Scientist: This site on a bacterial putative pre-16S rRNA nuclease poses a mixed chemical problem. It has helical surface rich in valine, leucine and methionine, a short strand, a cluster of arginines and several acidic side chains. How does an 88-residue helical minibinder suit both the greasy and the charged parts?

The target sequence is: MLKILAVDWGRATLGLAVSDDLGLTAQGLTSLPRISETKDVEAIGAFVRELGIEAIVVGLPKNMDGSLGPSAEAAQTFARALHDRLDIPIHLWDERLTTLAAERTLVSAGVRRRARRAVVDQVAATMILQGFLDRQRAVAERGDS

The starting binder is: SKLLEEYVEKRIKLFELFRDFVETRLNRIIELLEKAKNTSNPEKAERKIKEAIGYVKYIAYVSTLFKVVIIDQYEAFEEEMEKEEEEQ

Predicted structure:
């Protein structure tokens, strides 16, 4: 079974989620404060080693017209940094390709209190990972038919 | 009031988003459980049941975000109403 870590890249924080023991559903892991690209990649590398992560999914929040905004470009840059440092597959996940578009609107509504942001970030990462896992199973199920 | 009307409208839209999310996942859970009932292979049936349980846990986890957003929006609304009253 494939152990997958999802990353929701934000200006101030990284939301993290991990697949369950069966690789079927997503679980929230934690939120990390962003320090620098190098230190952030090192922190994720530590989770990769500790949890036996075999692939990473980075959310790609494209604009509704398909163009890349600043957040999507930053997520791409971070995914490349992960790819350069870590010896595992790094996937970019277009958040528009799942039911997460409506759910992403909920997350984007945001919260005013800093204490609540950790929950928002972790759930956002969990939604990204669940969308990716659902897509992989849908592809596998079509191959079995 | 206008503030109250805007708050109610945001609340309805938030509920509709959550309802759509829950309905999608419940439909998948029902599908998995029906397939498990109709599968003669015990290992396949067990995996489908475990997947359905995972979606139940996922819905419960995501509902935490919904709760946090509801509370945060209500507190913001209360602050706006208090400011309006003080300005009168």
């Amino acid at each position: 079974m494939l152990k997958i870590l999802a990353v929701d890249w934000g200006r101030a924080t990284l939301g993290l989620a991990v697949s369950d023991d069966l690789g079927l559903t997503a679980q929230g892991l934690t939120s990390l404060p962003r320090i620098s690209e190098t230190k952030d990649v090192e922190a994720i590398g530590a989770f990769v080693r500790e949890l036996g992560i075999e692939a990473i999914v980075v959310g790609l929040p494209k604009n509704m017209d398909g163009s890349l905004g600043p957040s999507a470009e930053a997520a791409q840059t971070f995914a490349r940094a992960l790819h350069d440092r870590l010896d595992i597959p790094i996937h970019l996940w277009d958040e528009r390709l799942t039911t997460l578009a409506a759910e992403r609107t909920l997350v984007s509504a945001g919260v005013r209190r800093r204490a609540r942001r950790a929950v928002v970030d972790q759930v956002a990462a969990t939604m990204i990972l669940q969308g990716f896992l659902d897509r992989q199973r849908a592809v596998a199920e079509r191959g079995d038919s | 009031s206008k503030l109250l009307e805007e708050y109610v409208e945001k609340r309805i839209k938030l509920f509709e988003l959550f309802r759509d999310f829950v309905e999608t996942r419940l439909n998948r859970i029902i599908e998995l459980l029906e397939k498990a009932k109709n599968t003669s292979n015990p290992e396949k049936a067990e995996r489908k049941i475990k997947e359905a349980i995972g979606y139940v846990k996922y819905i419960a986890y995501v509902s935490t975000l919904f709760k946090v957003v509801i509370i945060d929006q209500y507190e913001a609304f209360e602050e706006e109403m208090e400011k309006e009253e003080e300005e009168q």

Colleague: All the structures and outcomes here are computed predictions, with no experimental test behind them. The binder's second helix makes most of the starting contacts, with help from the first. Each step is compared with the parent, meaning the best design up to that point.

Scientist: What does p.Val68Leu do in the binder's second helix?

Colleague: The modelled interaction is about the same, so the parent stays. Val68 rests against target Arg116, and the longer leucine keeps that contact while also reaching target Val119. The extra reach brings no clear advantage here.

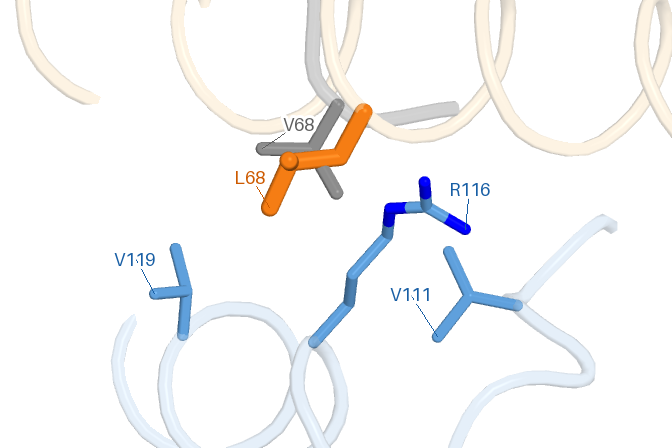
Binder mutation p.Val68Leu, with the old side chain in gray, the new one in orange, and target Val111, Arg116 and Val119 in blue. The close-ups each come from a single predicted structure, whose polar contacts are dashed; the text follows the consensus of the predictions, so the two can differ.

Scientist: And p.Leu65Ala, a turn earlier on that helix?

Colleague: It is predicted to bind far better and becomes the parent. Leu65 touches target Leu106, Val120 and Val123, whereas alanine keeps only Val123. Meanwhile, binder Phe18 and Phe21 gain contact with Leu106, although binder Arg25 loses its salt bridge to target Asp134. Leucine may be too bulky here, keeping the first helix from settling against the target.

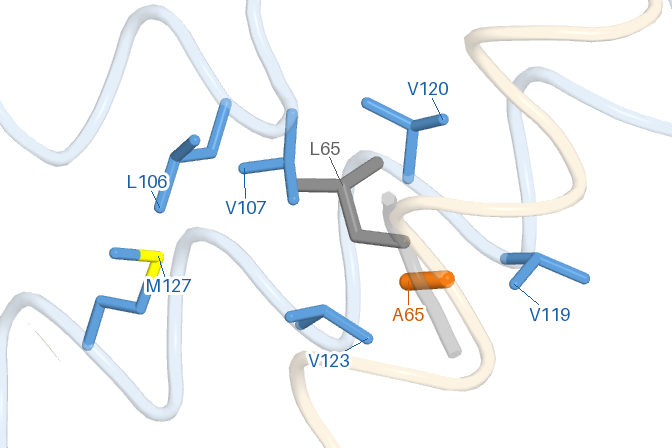
The p.Leu65Ala site among target Leu106, Val120 and Val123.

Scientist: What about reversing a charge with p.Asp72Lys?

Colleague: The calculation strongly disfavors it. Binder Asp72 lies against target Val111, Arg112 and Arg116, hydrogen-bonds to the Arg112 backbone and forms a salt bridge with Arg116. The lysine variant has no reliably predicted arrangement, so its contacts are unknown. Repulsion from the arginines is a reasonable inference.

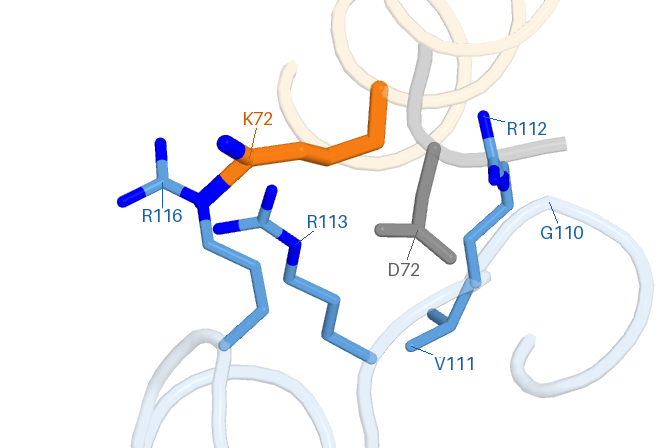
Mutation p.Asp72Lys beside target Arg112, Arg113 and Arg116.

Scientist: How does p.Tyr61Gln fare, midway along the second helix?

Colleague: The modelled interaction gets stronger, and Gln61 is carried forward with Ala65. Tyrosine covers target Gly28, Gln122, Val123 and Thr126 and hydrogen-bonds to Gln122. Glutamine trades these for a hydrogen bond to the backbone of Gly28, in the strand. Binder Val62 also gains contact with target Val123 and Met127, so a slimmer side chain may help its neighbor fit.

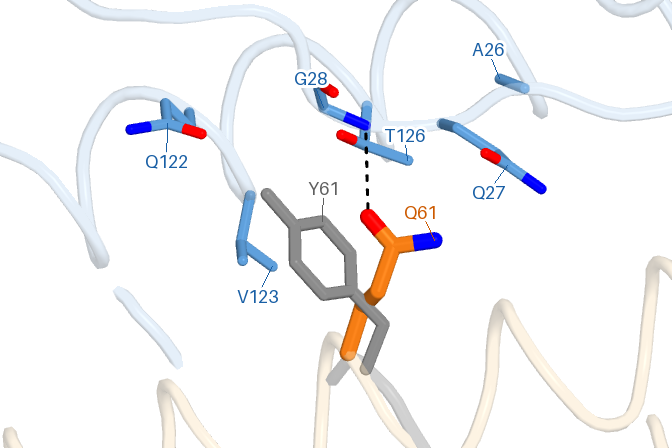
Mutation p.Tyr61Gln with target Gly28, Gln122, Val123 and Thr126.

Scientist: What happens with p.Ala65His?

Colleague: Predicted binding is far worse, and alanine stays. Ala65 touches target Val107 and Val123. Histidine adds Val119 and Val120, but binder Val62 loses Val123 and binder Val68 loses Val120. As with leucine, a larger side chain here seems to gain contacts at its neighbors' expense.

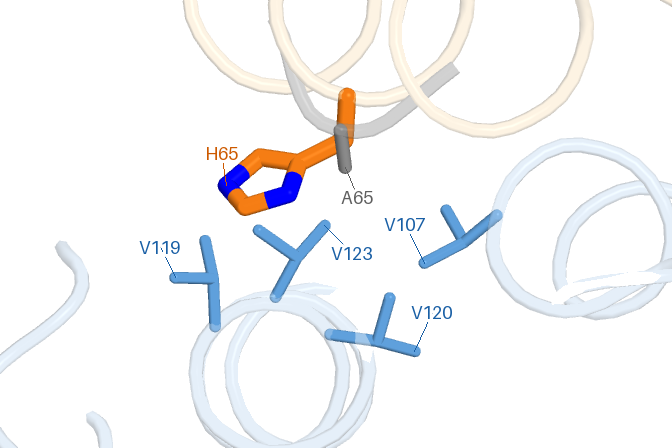
Target Val107, Val119, Val120 and Val123 around p.Ala65His.

Scientist: Suppose p.Asp72Met and p.Ala76Asp come together, toward the end of the second helix.

Colleague: The modelled interaction gets much weaker. Met72 lies against target Val111, Arg113 and Arg116 but lacks aspartate's backbone hydrogen bond and salt bridge. Asp76 adds a salt bridge to target Arg112, which alanine only touches. Losing Asp72 is the likelier cause, given the lysine result, though the pair does not separate the effects.

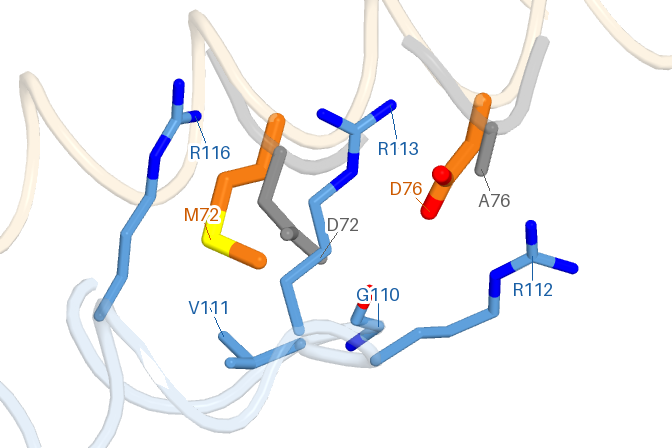
Mutations p.Asp72Met and p.Ala76Asp near target Val111, Arg112, Arg113 and Arg116.

Scientist: And p.Ala76Ile by itself?

Colleague: The calculation shows no real preference, so Ala76 remains. Both side chains touch target Arg112, and the added hydrocarbon finds no new partner.

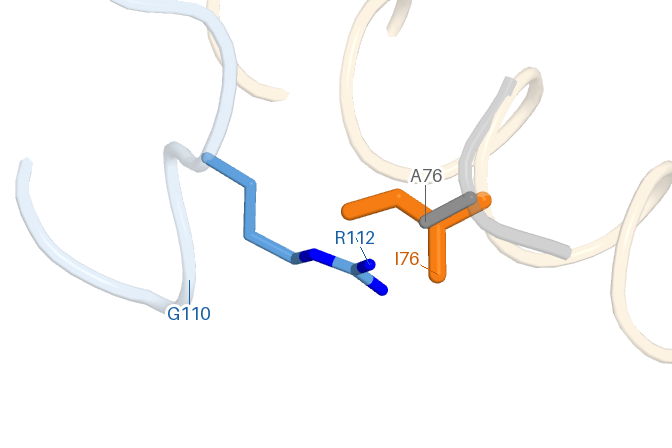
Mutation p.Ala76Ile next to target Gly110 and Arg112.

Scientist: Earlier in the second helix, what comes of p.Tyr55Ser?

Colleague: That variant is predicted to bind worse. Tyr55 leans on target Gln130 and hydrogen-bonds to Asp134 and Arg137, while serine only grazes target Thr25. Serine also has a hydroxyl, but is presumably too short to deliver it to those partners. New polar contacts from binder Arg25 and Tyr58 do not make up the difference.

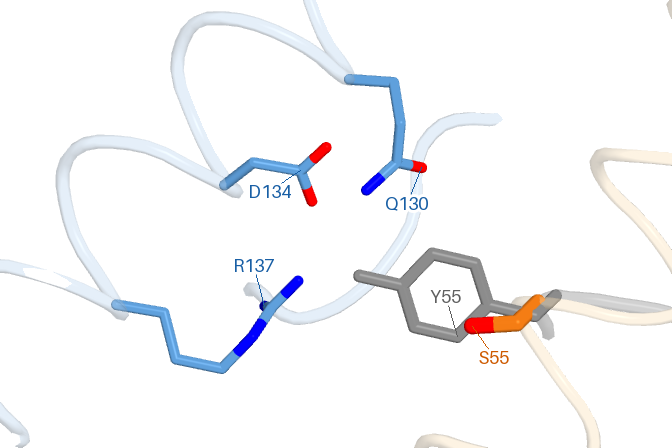
The p.Tyr55Ser site with target Gln130, Asp134 and Arg137.

Scientist: What is the effect of p.Val62Ala on the same helix?

Colleague: It is heavily disfavored by the calculation. Valine sits against target Val123 and Met127, which alanine hardly reaches. Its branched side chain probably fills hydrophobic space that alanine leaves empty. A more distant salt bridge, from binder Arg28 to target Glu141, also disappears.

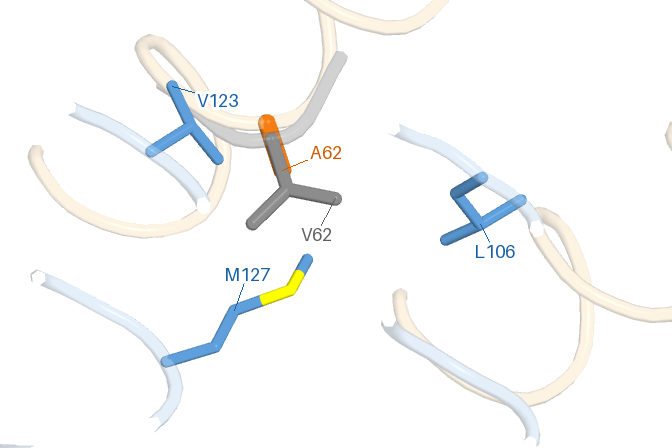
Mutation p.Val62Ala with target Leu106, Val123 and Met127.

Scientist: How about p.Leu14Gln in the first helix, combined with p.Val68Leu?

Colleague: Together they strengthen the modelled interaction, and both enter the parent. Binder position 14 only brushes the target with either residue. Leu68 keeps target Arg116 and exchanges Val120 for Val119, while binder Ala65 picks up Val120. Leucine alone made little difference in the starting design, but the background has since changed, so neither mutation can take sole credit.

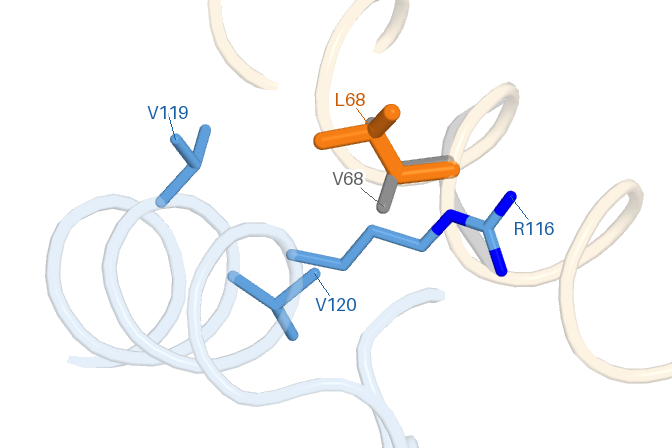
Mutation p.Val68Leu beside target Arg116, Val119 and Val120.

Scientist: What follows from p.Phe21His in the first helix with p.Glu79Asp in the second?

Colleague: Predicted binding is essentially unchanged, and neither is kept. Phe21 touches target Glu103 and Leu106. Histidine loses Leu106 but adds a hydrogen bond to Glu103, and Asp79 preserves glutamate's salt bridge to target Arg112. Elsewhere, binder Gln14 gains hydrogen bonding to target Thr105, while binder Arg25 loses its salt bridge to Glu103. The gains and losses may cancel.

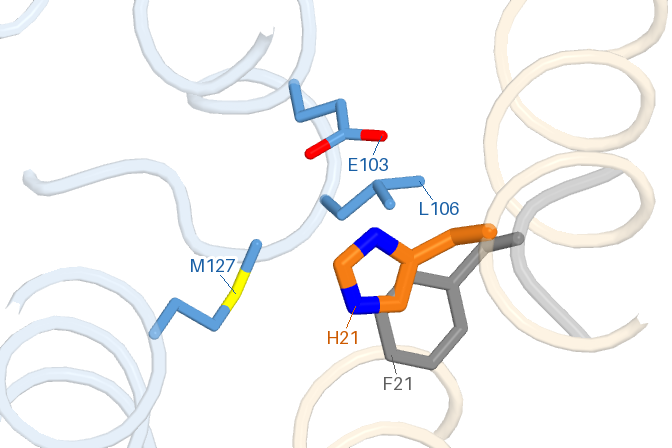
Target Glu103, Leu106 and Met127 around p.Phe21His.

Scientist: And p.Tyr58Trp with p.Glu75Asp, both in the second helix?

Colleague: The modelled interaction weakens. Trp58 keeps tyrosine's contacts with target Thr126, Met127 and Gln130, adding Leu100 and a hydrogen bond to Thr126. However, binder Tyr55 loses Gln130 and binder Phe21 loses target Leu106. The shorter Asp75 retains the salt bridge to target Arg116 but not Arg113. Either crowding by the ring or the acid's reduced reach could be responsible.

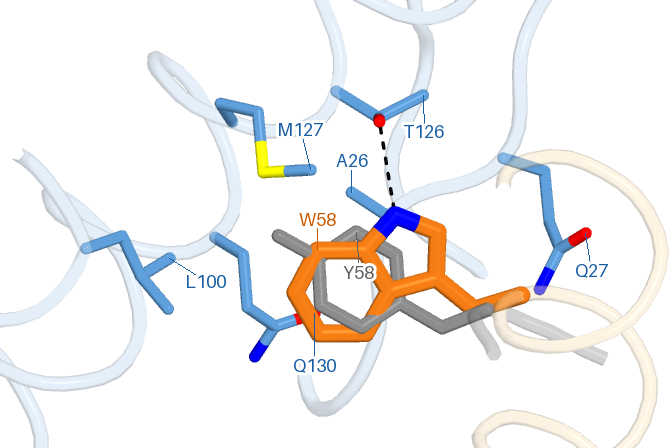
Mutation p.Tyr58Trp among target Leu100, Thr126, Met127 and Gln130.

Scientist: What do p.Phe21Trp and p.Gln61Arg do together?

Colleague: The pair is disfavored by the calculation. Trp21 touches target Glu103 and Leu106, just as phenylalanine does. Arg61 gives up the hydrogen bond to target Gly28, instead bonding to the Ala26 backbone and lying against Gln27. That shift along the strand may be costly, but tryptophan's bulk cannot be ruled out.

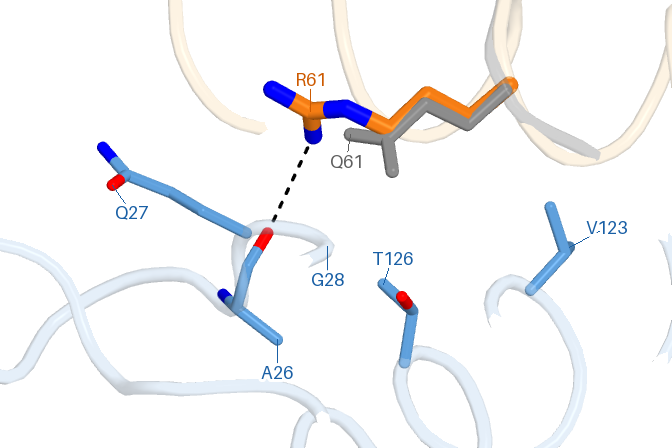
Mutation p.Gln61Arg beside target Ala26, Gln27 and Gly28.

Scientist: How does p.Ala76Val compare with the parent?

Colleague: They are about level in predicted binding, so the parent stands. Alanine scarcely meets target Arg112 in this background, and valine makes fuller contact. As with isoleucine, more hydrocarbon here seems to matter little.

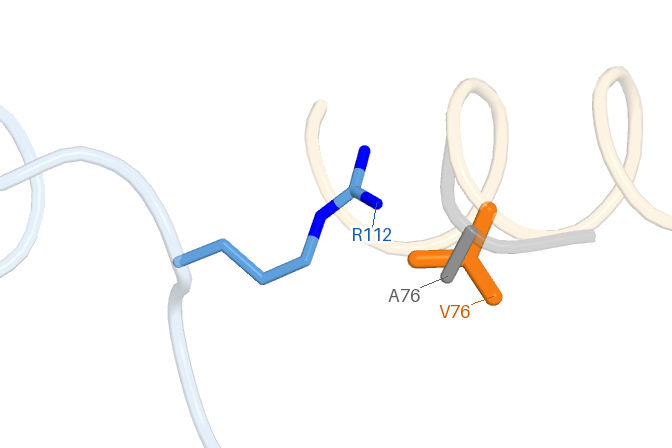
The p.Ala76Val site and target Arg112.

Scientist: What about introducing acids with p.Gln61Glu and p.Ala76Asp?

Colleague: The modelled interaction holds about steady, and neither is carried forward. Glu61 keeps the hydrogen bond to the target's Gly28 backbone, adds one to Thr126 and touches Gln27. Asp76 forms salt bridges with target Arg112 and Arg113. These contacts look attractive and do not explain the lack of gain. Still, Asp76 is tolerated here, which supports suspecting Met72 in the earlier pair.

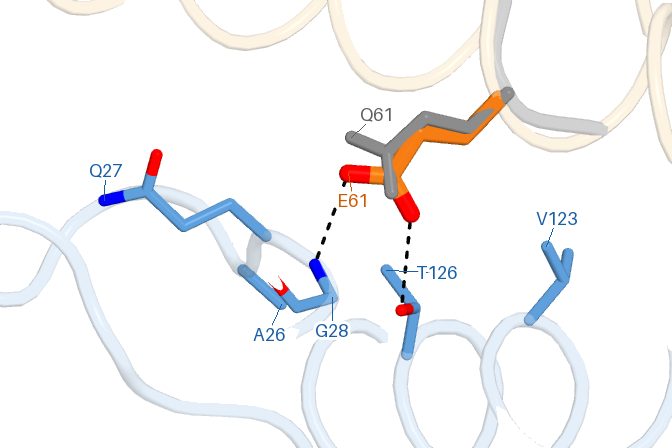
Mutation p.Gln61Glu with target Gln27, Gly28 and Thr126.

Scientist: Back on the first helix, what does p.Phe21Ala do?

Colleague: It is predicted to bind worse. Alanine still touches target Glu103 but loses Leu106. The histidine variant also loses Leu106 without an overall penalty, so that contact alone may not be the explanation. Histidine retains a ring and adds a hydrogen bond, whereas alanine offers neither.

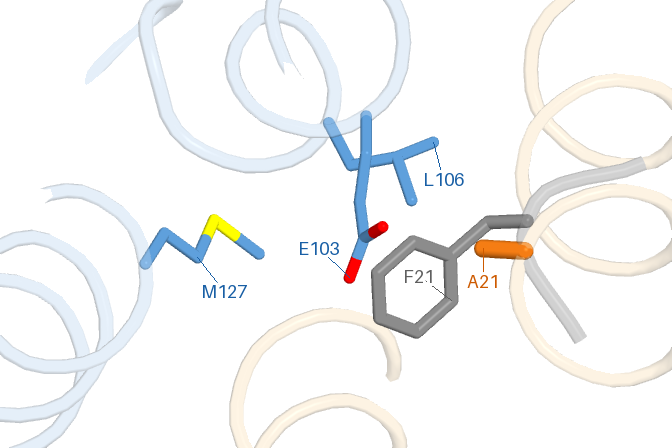
Mutation p.Phe21Ala near target Glu103, Leu106 and Met127.

Scientist: And p.Gln61Tyr, which restores the starting residue?

Colleague: The calculation disfavors it, so glutamine stays. Tyrosine again lies over target Gly28, Val123 and Thr126 and hydrogen-bonds to Gln122, giving up the bond to the Gly28 backbone. The preference for glutamine therefore holds in both backgrounds, even though the ring touches more of the target.

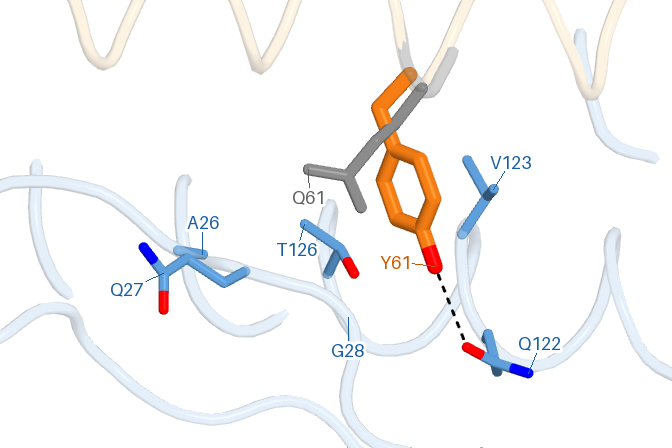
Target Gly28, Gln122, Val123 and Thr126 around p.Gln61Tyr.

Scientist: What happens with p.Gln61Leu and, a turn along, p.Thr64Phe?

Colleague: There is no clear change in predicted binding, and the parent is retained. Leu61 replaces the hydrogen bond to target Gly28 with nonpolar contacts to Val123 and Thr126. Phe64 rests on target Val119, which threonine only skims. The Gly28 bond thus appears replaceable, although one mutation could be masking the other's cost.

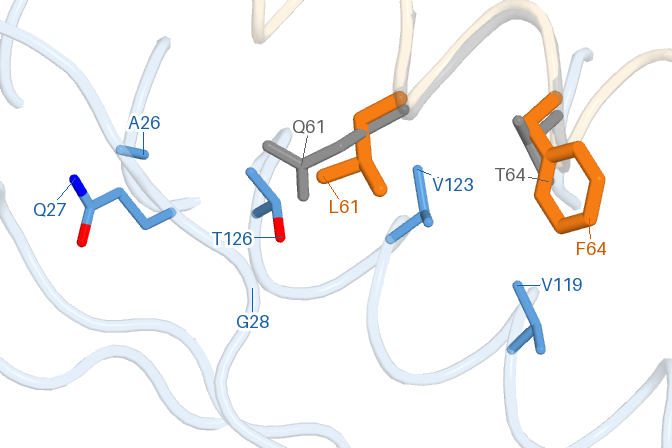
Mutations p.Gln61Leu and p.Thr64Phe with target Gly28, Val119, Val123 and Thr126.

Scientist: Which design comes out best overall?

Colleague: The one carrying p.Leu14Gln, p.Tyr61Gln, p.Leu65Ala and p.Val68Leu. It is predicted to bind far better than the start, and its interface is modelled with confidence.

Its sequence is: SKLLEEYVEKRIKQFELFRDFVETRLNRIIELLEKAKNTSNPEKAERKIKEAIGYVKYIAQVSTAFKLVIIDQYEAFEEEMEKEEEEQ

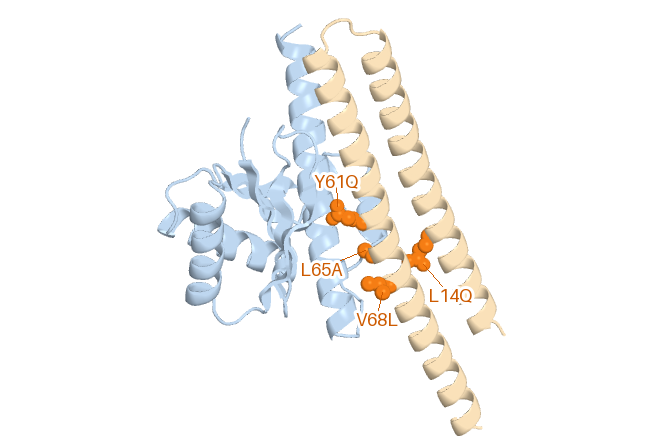
The whole final complex, with the target in pale blue, the binder in pale orange and side chains that differ from the start as orange spheres.

Scientist: So what does this target want from a binder?

Colleague: At the hydrophobic center, the predictions favor carefully matched sizes. Binder Val62 covers target Val123 and Met127, while position 65 does best as a small alanine. On the first helix, a ring at position 21 suits the surface around target Glu103 and Leu106.

Around that center, they favor polar groups with suitable reach. Binder Asp72 meets the target's arginine cluster and loop backbone, accompanied by Glu75 and Glu79. Binder Tyr55 reaches target Asp134 and Arg137, with Tyr58 lying nearby on the same target helix. Beside the target strand, position 61 prefers glutamine to tyrosine, with glutamate and leucine tolerated in paired changes. Position 76 accepts several side chains without clear benefit.

The predictions argue against bulk at binder position 65, replacing the acid at 72, and trimming positions 21, 55 or 62 to small residues. An added contact is best judged together with what its neighbors lose.